Point mutations in a nanobody designed against a phage tail protein

The target is a phage tail protein, or possibly one domain of it. The site comprises a helix near the N-terminus and the neighbouring strands and loops.

Target sequence: MDYNSIIQTVLGLIREETGHAVIVANGTGKQPVYPFCTYTVTSPYLPQHRGIEEQGVLTEDIELVFSFTWVSNSHIEAISLAQQTAAYFKTAEARQKLHDNGLAWVRNDGFGNRDTFITIDTERRHGFDTRFRTRVTHGEANAEVFDSVRIENTGG

Starting nanobody (VHH) sequence: QWQLVESGGGLVQAGGSLRLSCTASGFSISNSAMGWYRQTAGNEREWVALILSDGTSFYADSVKGRFTISRDNAKNTVYLQMNSLKPEDTAVYYCTAEVLGPGLRLEEYWGQGTPVTVSS

The predicted pose of the binder on its target:
Amino acid sequence: MDYNSIIQTVLGLIREETGHAVIVANGTGKQPVYPFCTYTVTSPYLPQHRGIEEQGVLTEDIELVFSFTWVSNSHIEAISLAQQTAAYFKTAEARQKLHDNGLAWVRNDGFGNRDTFITIDTERRHGFDTRFRTRVTHGEANAEVFDSVRIENTGG
Amino acid sequence: QWQLVESGGGLVQAGGSLRLSCTASGFSISNSAMGWYRQTAGNEREWVALILSDGTSFYADSVKGRFTISRDNAKNTVYLQMNSLKPEDTAVYYCTAEVLGPGLRLEEYWGQGTPVTVSS
């Protein structure tokens, strides 16, 4: 499971589709120009079944959930970018790019306003959660005996 | 301990080209996404380009077709080739590394920046 690759793939697709920055939510760095998107990985490991073990290699399907929030000084812009991003993941183009990276889009949830009372006078926030599926392998192919024999150093 | 050092900025006439370099020390870029941001005076930073560890590249609309990001993992260096430069490209350019940290948060490491001025 390479979370780095997954996260970078998903963020990269949003960056390319919209032309705007995507950064980690509640980060300590300087903010980009409006508009920008923030993300968190709210559910990084949602197994869909027990998996299949063959020759000591466990293969399973998992899902993971990202939360995206568009931030802008324009209410309509935040809504429009959130809608564009949510709709983009449904397109054949996005699904193909995700598939090329071992990911399948599952669904979006929770599309709505994300304003905070503290900042609503200066910025507007709108977002959604999105769910992806991937297949994960634990251990190496043809190497279960190798890995099982992972000889915790019997000599030394 | 981690450092990113940009070089290659300067003054160039509109229509010209520059190549920016960014060398990392204290870590290997082999598994990191590397990118460039730029900042004009009085504004927040604008994303420019990103290159993944496998070489997949993404660009902001304002630079597509003119800028090319590339990496040389053996030299621990990322490049931004900037062609057909416009006065609007005038900015301080910052190299970034996106490294996965605790809690699945991509932590961004930043260079000090290299100024680029494109004159008419």
């Amino acid at each position: 499971m390479d979370y780095n690759s997954i996260i970078q793939t998903v963020l990269g697709l949003i960056r390319e589709e919209t032309g705007h920055a995507v950064i980690v939510a509640n980060g300590t760095g300087k903010q980009p120009v409006y508009p920008f998107c923030t993300y968190t990985v709210t559910s990084p490991y949602l197994p869909q079944h027990r998996g299949i073990e063959e020759q000591g290699v466990l293969t399973e399907d998992i899902e993971l959930v990202f939360s995206f929030t568009w931030v802008s000084n324009s209410h309509i812009e935040a809504i429009s970018l959130a809608q564009q991003t949510a709709a983009y993941f449904k397109t054949a183009e996005a699904r193909q790019k995700l598939h090329d990276n071992g990911l399948a889009w599952v669904r979006n949830d929770g599309f709505g306003n994300r304003d905070t009372f503290i900042t609503i006078d200066t910025e507007r926030r709108h977002g959604f959660d999105t769910r992806f599926r991937t297949r994960v392998t634990h251990g190496e192919a043809n190497a279960e005996v190798f890995d099982s024999v992972r000889i915790e150093n019997t000599g030394g | 301990q981690w450092q990113l050092v940009e070089s290659g900025g300067g003054l160039v006439q509109a229509g010209g080209s520059l190549r920016l370099s960014c060398t990392a020390s204290g870590f290997s870029i082999s598994n990191s996404a590397m990118g460039w941001y730029r900042q004009t005076a009085g504004n927040e930073r604008e994303w420019v380009a990103l290159i993944l560890s496998d070489g997949t590249s993404f660009y902001a609309d304002s630079v597509k077709g003119r800028f090319t990001i590339s990496r040389d993992n053996a030299k621990n260096t990322v490049y931004l080739q900037m062609n057909s430069l416009k006065p609007e490209d005038t900015a301080v350019y910052y190299c970034t590394a996106e490294v996965l940290g605790p809690g699945l948060r991509l932590e961004e490491y930043w260079g000090q920046g290299t100024p680029v001025t494109v004159s008419s």

All structures and binding effects described here are predicted rather than measured. Residues are numbered sequentially along each chain, not by an antibody scheme. Each candidate is made from, and compared with, the best design so far, called the baseline.

1. The binder receives phenylalanine in place of Leu52, a CDR2 residue resting against target Gln8. Per the model, this probably lowers affinity. No reliable binding arrangement emerges, perhaps because the ring is too bulky to sit against the helix.

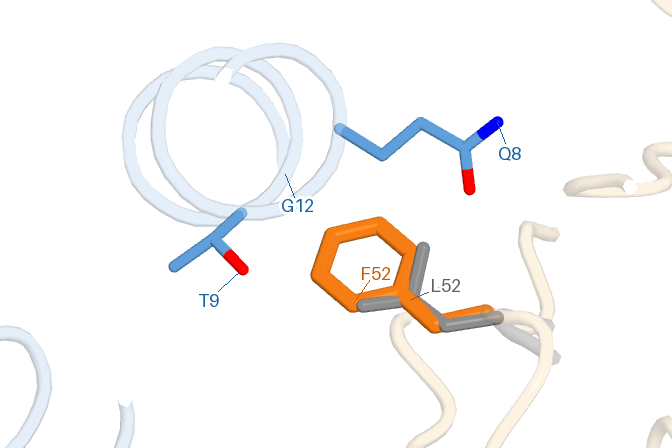
Phenylalanine (orange) in place of Leu52 (gray), overlaid on the earlier pose, with target Gln8, Thr9 and Gly12 (blue). The close-ups each come from a single predicted structure, whose polar contacts are dashed; the discussion ignores those that don't recur across predictions.

2. Isoleucine takes the place of Ser32 in CDR1, which has no consistent target contact. Should this mutation be made, recognition is predicted to improve greatly, and the candidate becomes the baseline. Ile32 makes no consistent contact either. The binder's framework gains contacts with target His20, Lys30 and Val33, while CDR1 loses those with Asn4 and Gln8. The benefit may be indirect, through the shape of the loop.

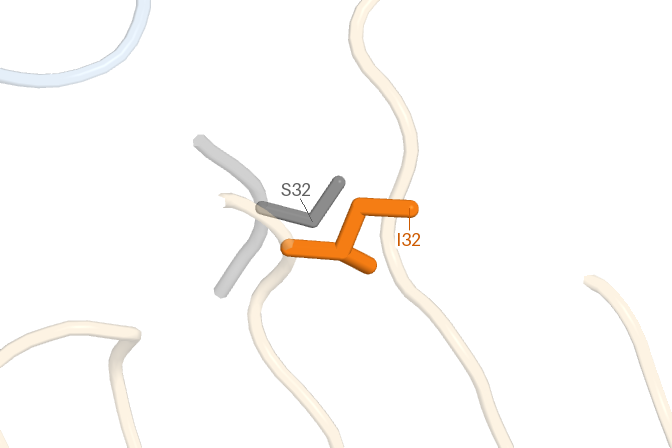
Isoleucine in place of Ser32, with no target residue near enough to show.

3. Tyrosine replaces Arg105 in CDR3, which lies against target Val24 and hydrogen-bonds to the backbone of Ala25 and Asn26. Predicted binding is far looser than the baseline's. The binder cannot be placed with confidence, plausibly because tyrosine cannot reproduce arginine's flexible reach and multiple hydrogen-bond donors.

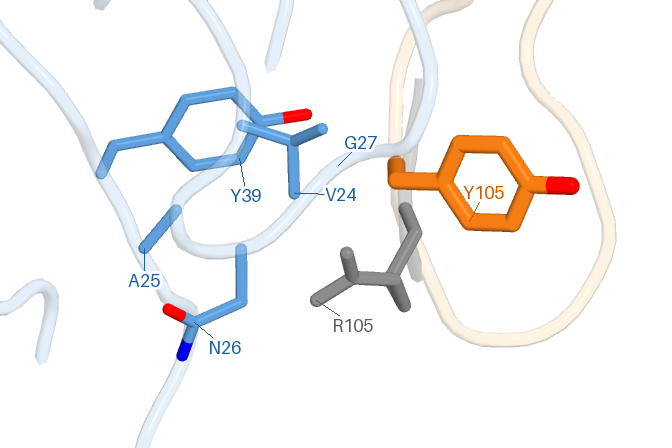
Tyrosine in place of Arg105, with target Val24, Ala25 and Asn26.

4. Tryptophan replaces Leu106 in CDR3, which touches target Ile7 and Tyr39 and hydrogen-bonds through its backbone to the latter. The model indicates that affinity probably falls sharply. The complex is poorly defined, suggesting too little room for an indole between helix and strand.

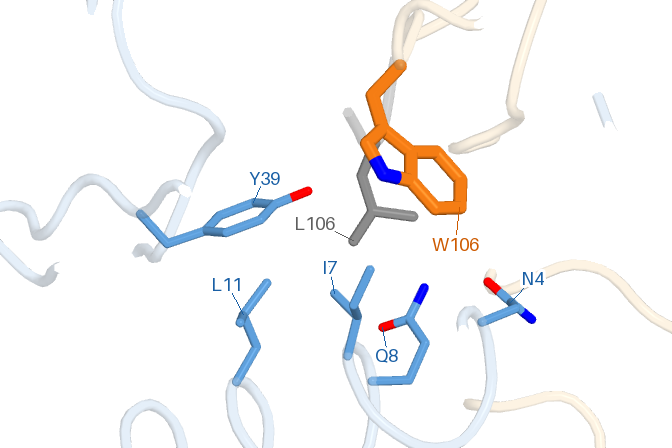
Tryptophan in place of Leu106, overlaid on the earlier pose, with target Ile7, Leu11 and Tyr39.

5. This candidate has threonine in place of Ser57, a CDR2 residue without a stable target contact. With this change, recognition is expected to deteriorate. Thr57 only grazes target Glu16, which does not explain the loss.

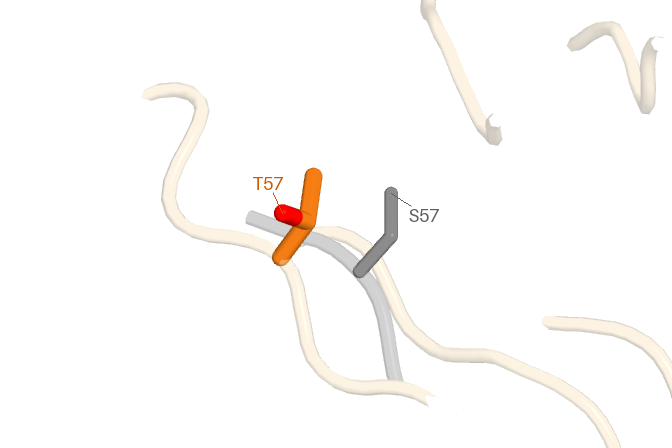
Threonine in place of Ser57, with no target residue near enough to show.

6. Aspartate replaces Val99 in CDR3, which has no persistent partner on the target. The modelled binder is likely looser than the baseline. Asp99 brushes target Asn4, and binder Ala33 and Phe58 pick up target Gln8 and Leu13, while binder Trp47 and Phe58 lose target His20 and Arg15, respectively. The charge may unsettle the loop.

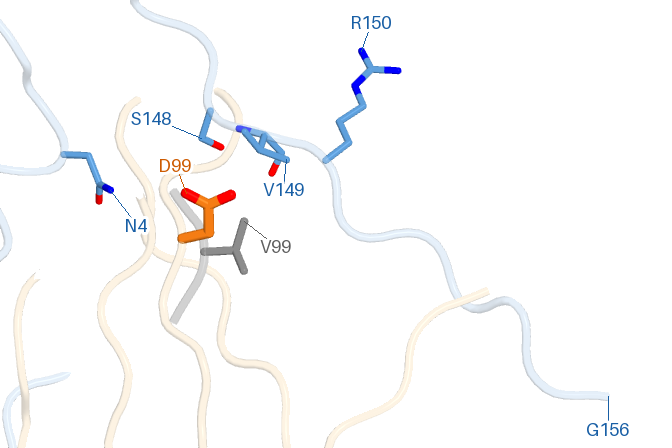
Aspartate in place of Val99, with target Asn4, Ser148, Val149 and Arg150.

7. Tyrosine takes the place of binder Leu106, the neighbour of target Ile7 and Tyr39. Per the model, affinity probably drops steeply. No dependable complex results, and as with tryptophan, aromatic bulk is the likely cause.

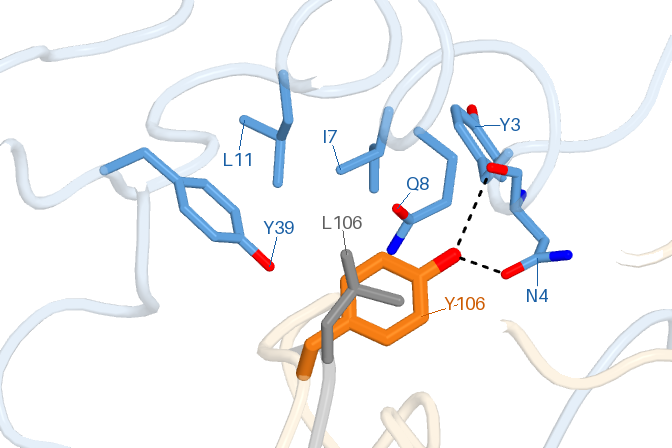
Tyrosine in place of Leu106, with target Ile7, Gln8, Leu11 and Tyr39.

8. Glycine replaces Leu104 in CDR3, which nestles against target Tyr3, Val41 and Pro44 and makes a backbone hydrogen bond to Tyr39. Should the side chain be removed, recognition is predicted to deteriorate severely. The binder's position becomes uncertain, presumably because glycine leaves a hydrophobic patch uncovered and makes the loop more flexible.

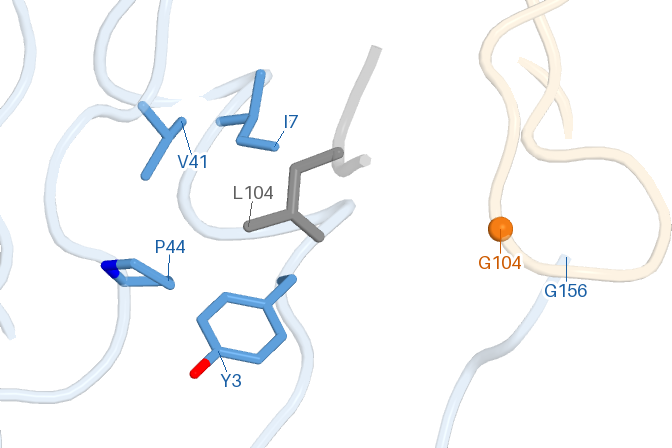
Glycine in place of Leu104, overlaid on the earlier pose, with target Tyr3, Val41 and Pro44.

9. Phenylalanine again replaces binder Leu52 beside target Gln8, now with Ile32 present. Computed binding is much looser than the baseline's. Once more no clear docking arrangement appears, consistent with a poor fit for the ring in either background.

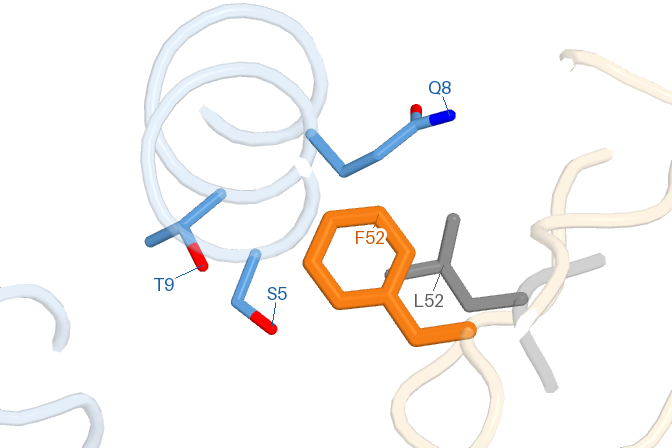
Phenylalanine in place of Leu52, with target Ser5, Gln8 and Thr9.

10. Lysine takes the place of binder Leu106, which sits against target Ile7 and Tyr39. According to the model, this probably lowers affinity greatly. The interface is left unresolved, which may reflect the cost of burying a charge among nonpolar groups.

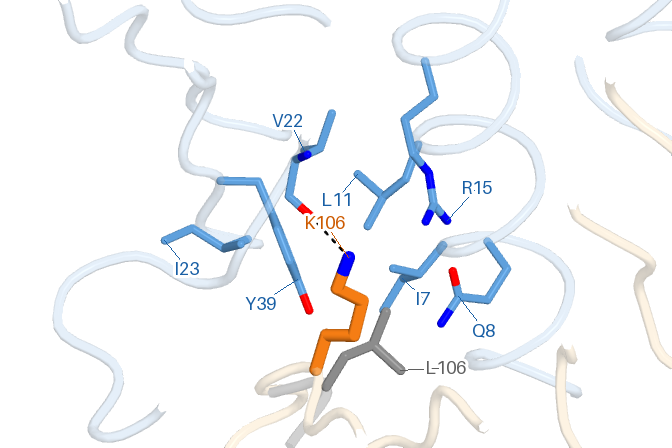
Lysine in place of Leu106, with target Ile7, Leu11, Arg15 and Tyr39.

11. Isoleucine replaces binder Leu52, which touches target Gln8. Should this exchange be made, recognition is expected to worsen. Ile52 still meets Gln8, so the contacts offer no explanation, although branching nearer the backbone may fit less well.

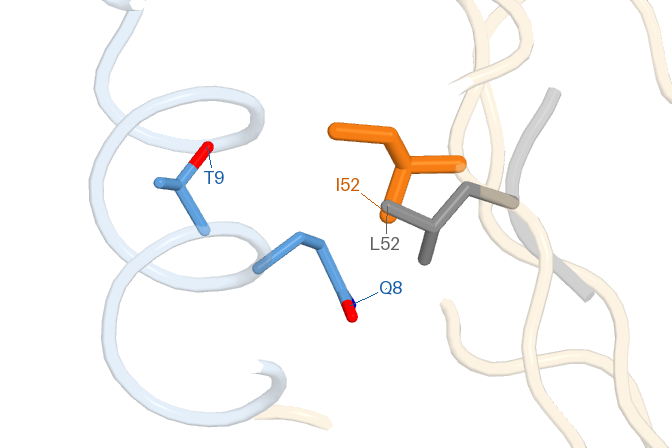
Isoleucine in place of Leu52, with target Gln8 and Thr9.

12. This candidate has asparagine in place of Leu100, a CDR3 residue leaning on target Tyr3 and Asn4. It is predicted to bind far more loosely than the baseline. No trustworthy placement is found, suggesting that the start of the helix needs a nonpolar partner here.

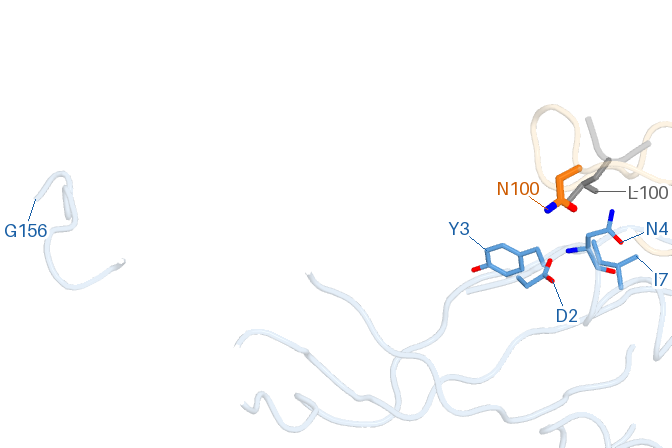
Asparagine in place of Leu100, with target Tyr3, Asn4 and Ile7.

13. Isoleucine replaces binder Leu106, in contact with target Ile7 and Tyr39. Per the model, this probably boosts affinity, and the mutation joins Ile32 in the baseline. Ile106 keeps the backbone hydrogen bond to Tyr39, while its side chain meets target Ile7 and Gln8. It seems to suit the helix better without adding the bulk or charge of the earlier replacements.

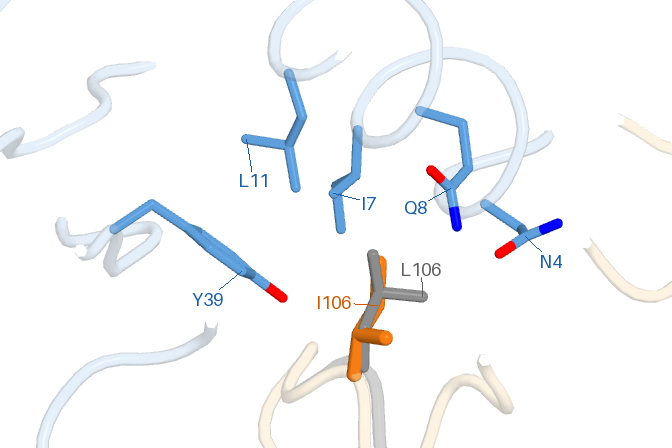
Isoleucine in place of Leu106, with target Ile7, Gln8 and Tyr39.

14. Tyrosine replaces Glu98 in CDR3, which hydrogen-bonds to target Gln8 and forms a salt bridge with Arg15. With this mutation, recognition is predicted to deteriorate markedly. Tyr98 touches Gln8 and bonds through its backbone to target Asn4, but the binder shifts. Its Arg45 loses a backbone hydrogen bond with target Val33, and its Trp47 leaves target Gly19 and His20. The missing salt bridge probably served as an anchor.

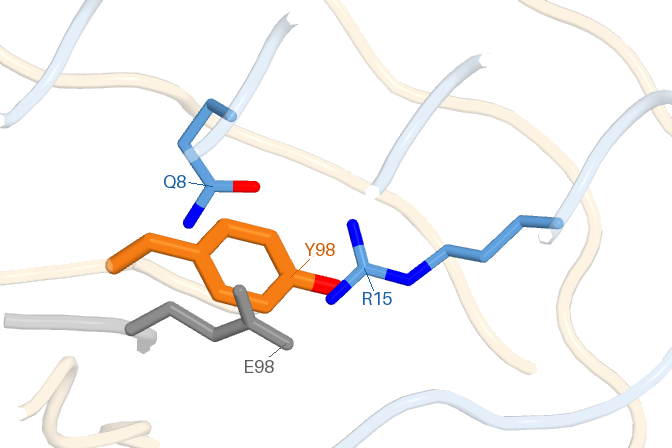
Tyrosine in place of Glu98, with target Gln8 and Arg15.

15. Arginine takes the place of Pro102, a CDR3 residue with no regular target contact. Modelled binding is far looser than the baseline's. Arg102 finds no steady partner either, yet the binder moves toward target Thr9, Leu13 and Glu16, giving up the same framework contacts as in candidate 14. Proline's rigidity may hold CDR3 in shape.

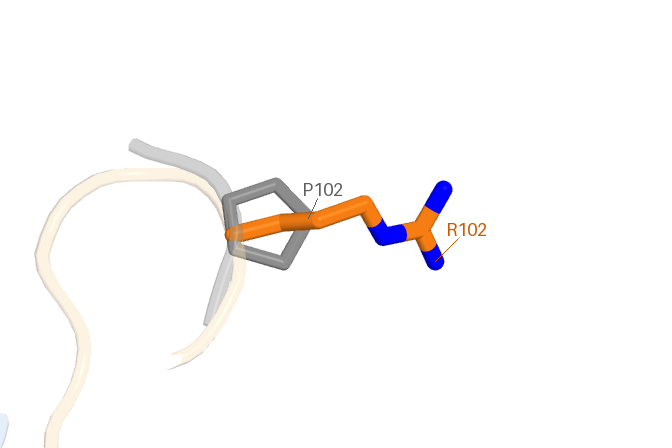
Arginine in place of Pro102, with no target residue near enough to show.

16. Asparagine replaces binder Leu52, which lies against target Gln8. The model indicates that affinity probably rises, and the baseline now carries this mutation too. Asn52 keeps the contact and adds a hydrogen bond to the Gln8 backbone, while CDR1 re-engages target Asn4 and Gln8. Binder Glu98, Leu104 and Ile106 lose their respective interactions with target Gln8, Pro44 and Ile7. The gain plausibly comes from the amide's hydrogen bond, which leucine, isoleucine and phenylalanine side chains cannot make.

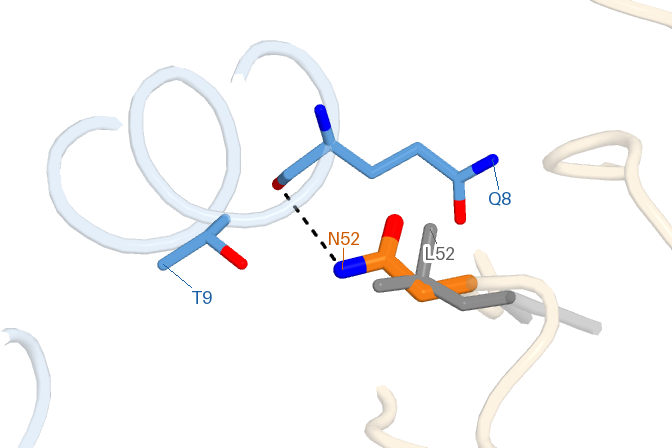
Asparagine in place of Leu52, with target Gln8 and Thr9.

17. Phenylalanine replaces binder Leu104, which now touches target Tyr3 and Val41 and retains its backbone bond to Tyr39. Should the ring be introduced, recognition is expected to deteriorate greatly. Phe104 keeps these contacts and also reaches target Ile7 and Pro44, but the binder shifts and its Glu44 and Arg45 lose their hold on target Val33. Extra local packing apparently comes at the expense of the wider interface.

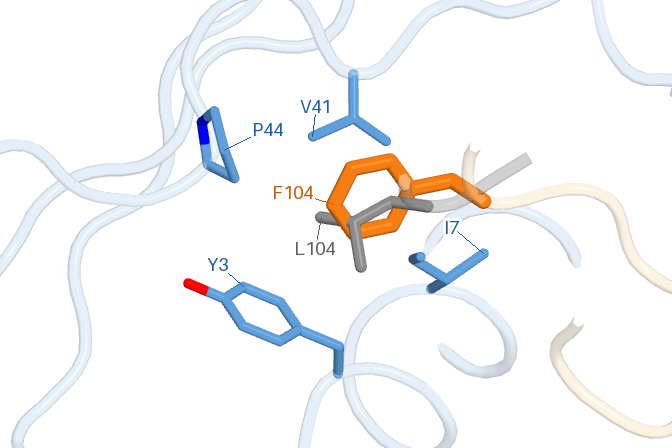
Phenylalanine in place of Leu104, with target Tyr3, Ile7, Val41 and Pro44.

18. Alanine takes the place of binder Leu104, beside target Tyr3 and Val41. The candidate is predicted to be much looser than the baseline. No convincing complex forms, and a methyl group is probably too small to cover this patch.

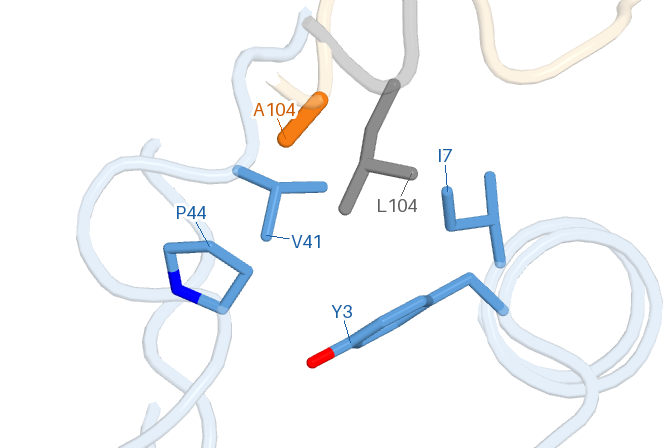
Alanine in place of Leu104, with target Tyr3, Ile7, Val41 and Pro44.

The best design overall is candidate 16, with isoleucine in place of Ser32, asparagine in place of Leu52 and isoleucine in place of Leu106. Its interface is modelled with confidence, and its predicted binding is far better than that of the starting nanobody.

Final sequence: QWQLVESGGGLVQAGGSLRLSCTASGFSISNIAMGWYRQTAGNEREWVALINSDGTSFYADSVKGRFTISRDNAKNTVYLQMNSLKPEDTAVYYCTAEVLGPGLRIEEYWGQGTPVTVSS

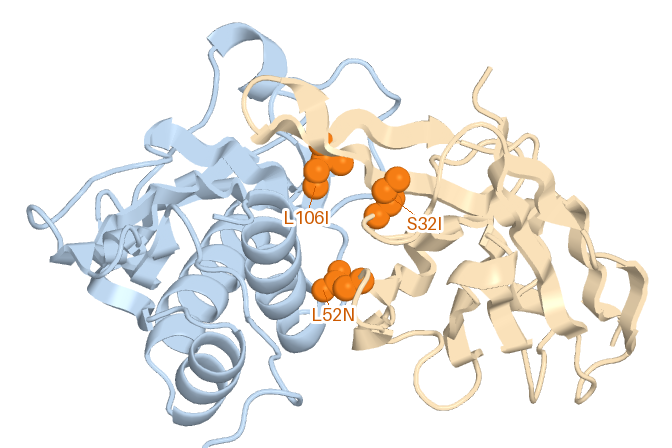
The final complex, with the target pale blue, the binder pale orange and side chains that differ from the start as orange spheres.

The predictions favor a binder whose CDR3 presents medium-sized aliphatic side chains: Leu100 against target Tyr3, Asn4 and Ile7, Leu104 against Tyr3 and Val41, and Ile106 against Tyr39. The backbones of Leu104 and Ile106 also hydrogen-bond to that tyrosine. Around this core, the favored polar residues are binder Glu98 for the salt bridge to target Arg15, Arg105 for the target backbone at Ala25 and Asn26, and Asn52 for the target backbone at Gln8. Binder Ile32 and Pro102 are preferred despite lacking steady contacts, possibly because they shape the loops.

Binder Phe58 and Trp47 cover the far end of the helix and the following loop, and Arg45 pairs backbones with target Val33. Shifts that break this pairing accompany large predicted losses. On the binder, the predictions argue against aromatic residues at 52, 98, 104, 105 and 106, very small ones at 104, asparagine at 100, and charged replacements like those tried at 99, 102 and 106. Even conservative changes, such as isoleucine at 52 or threonine at 57, are disfavored.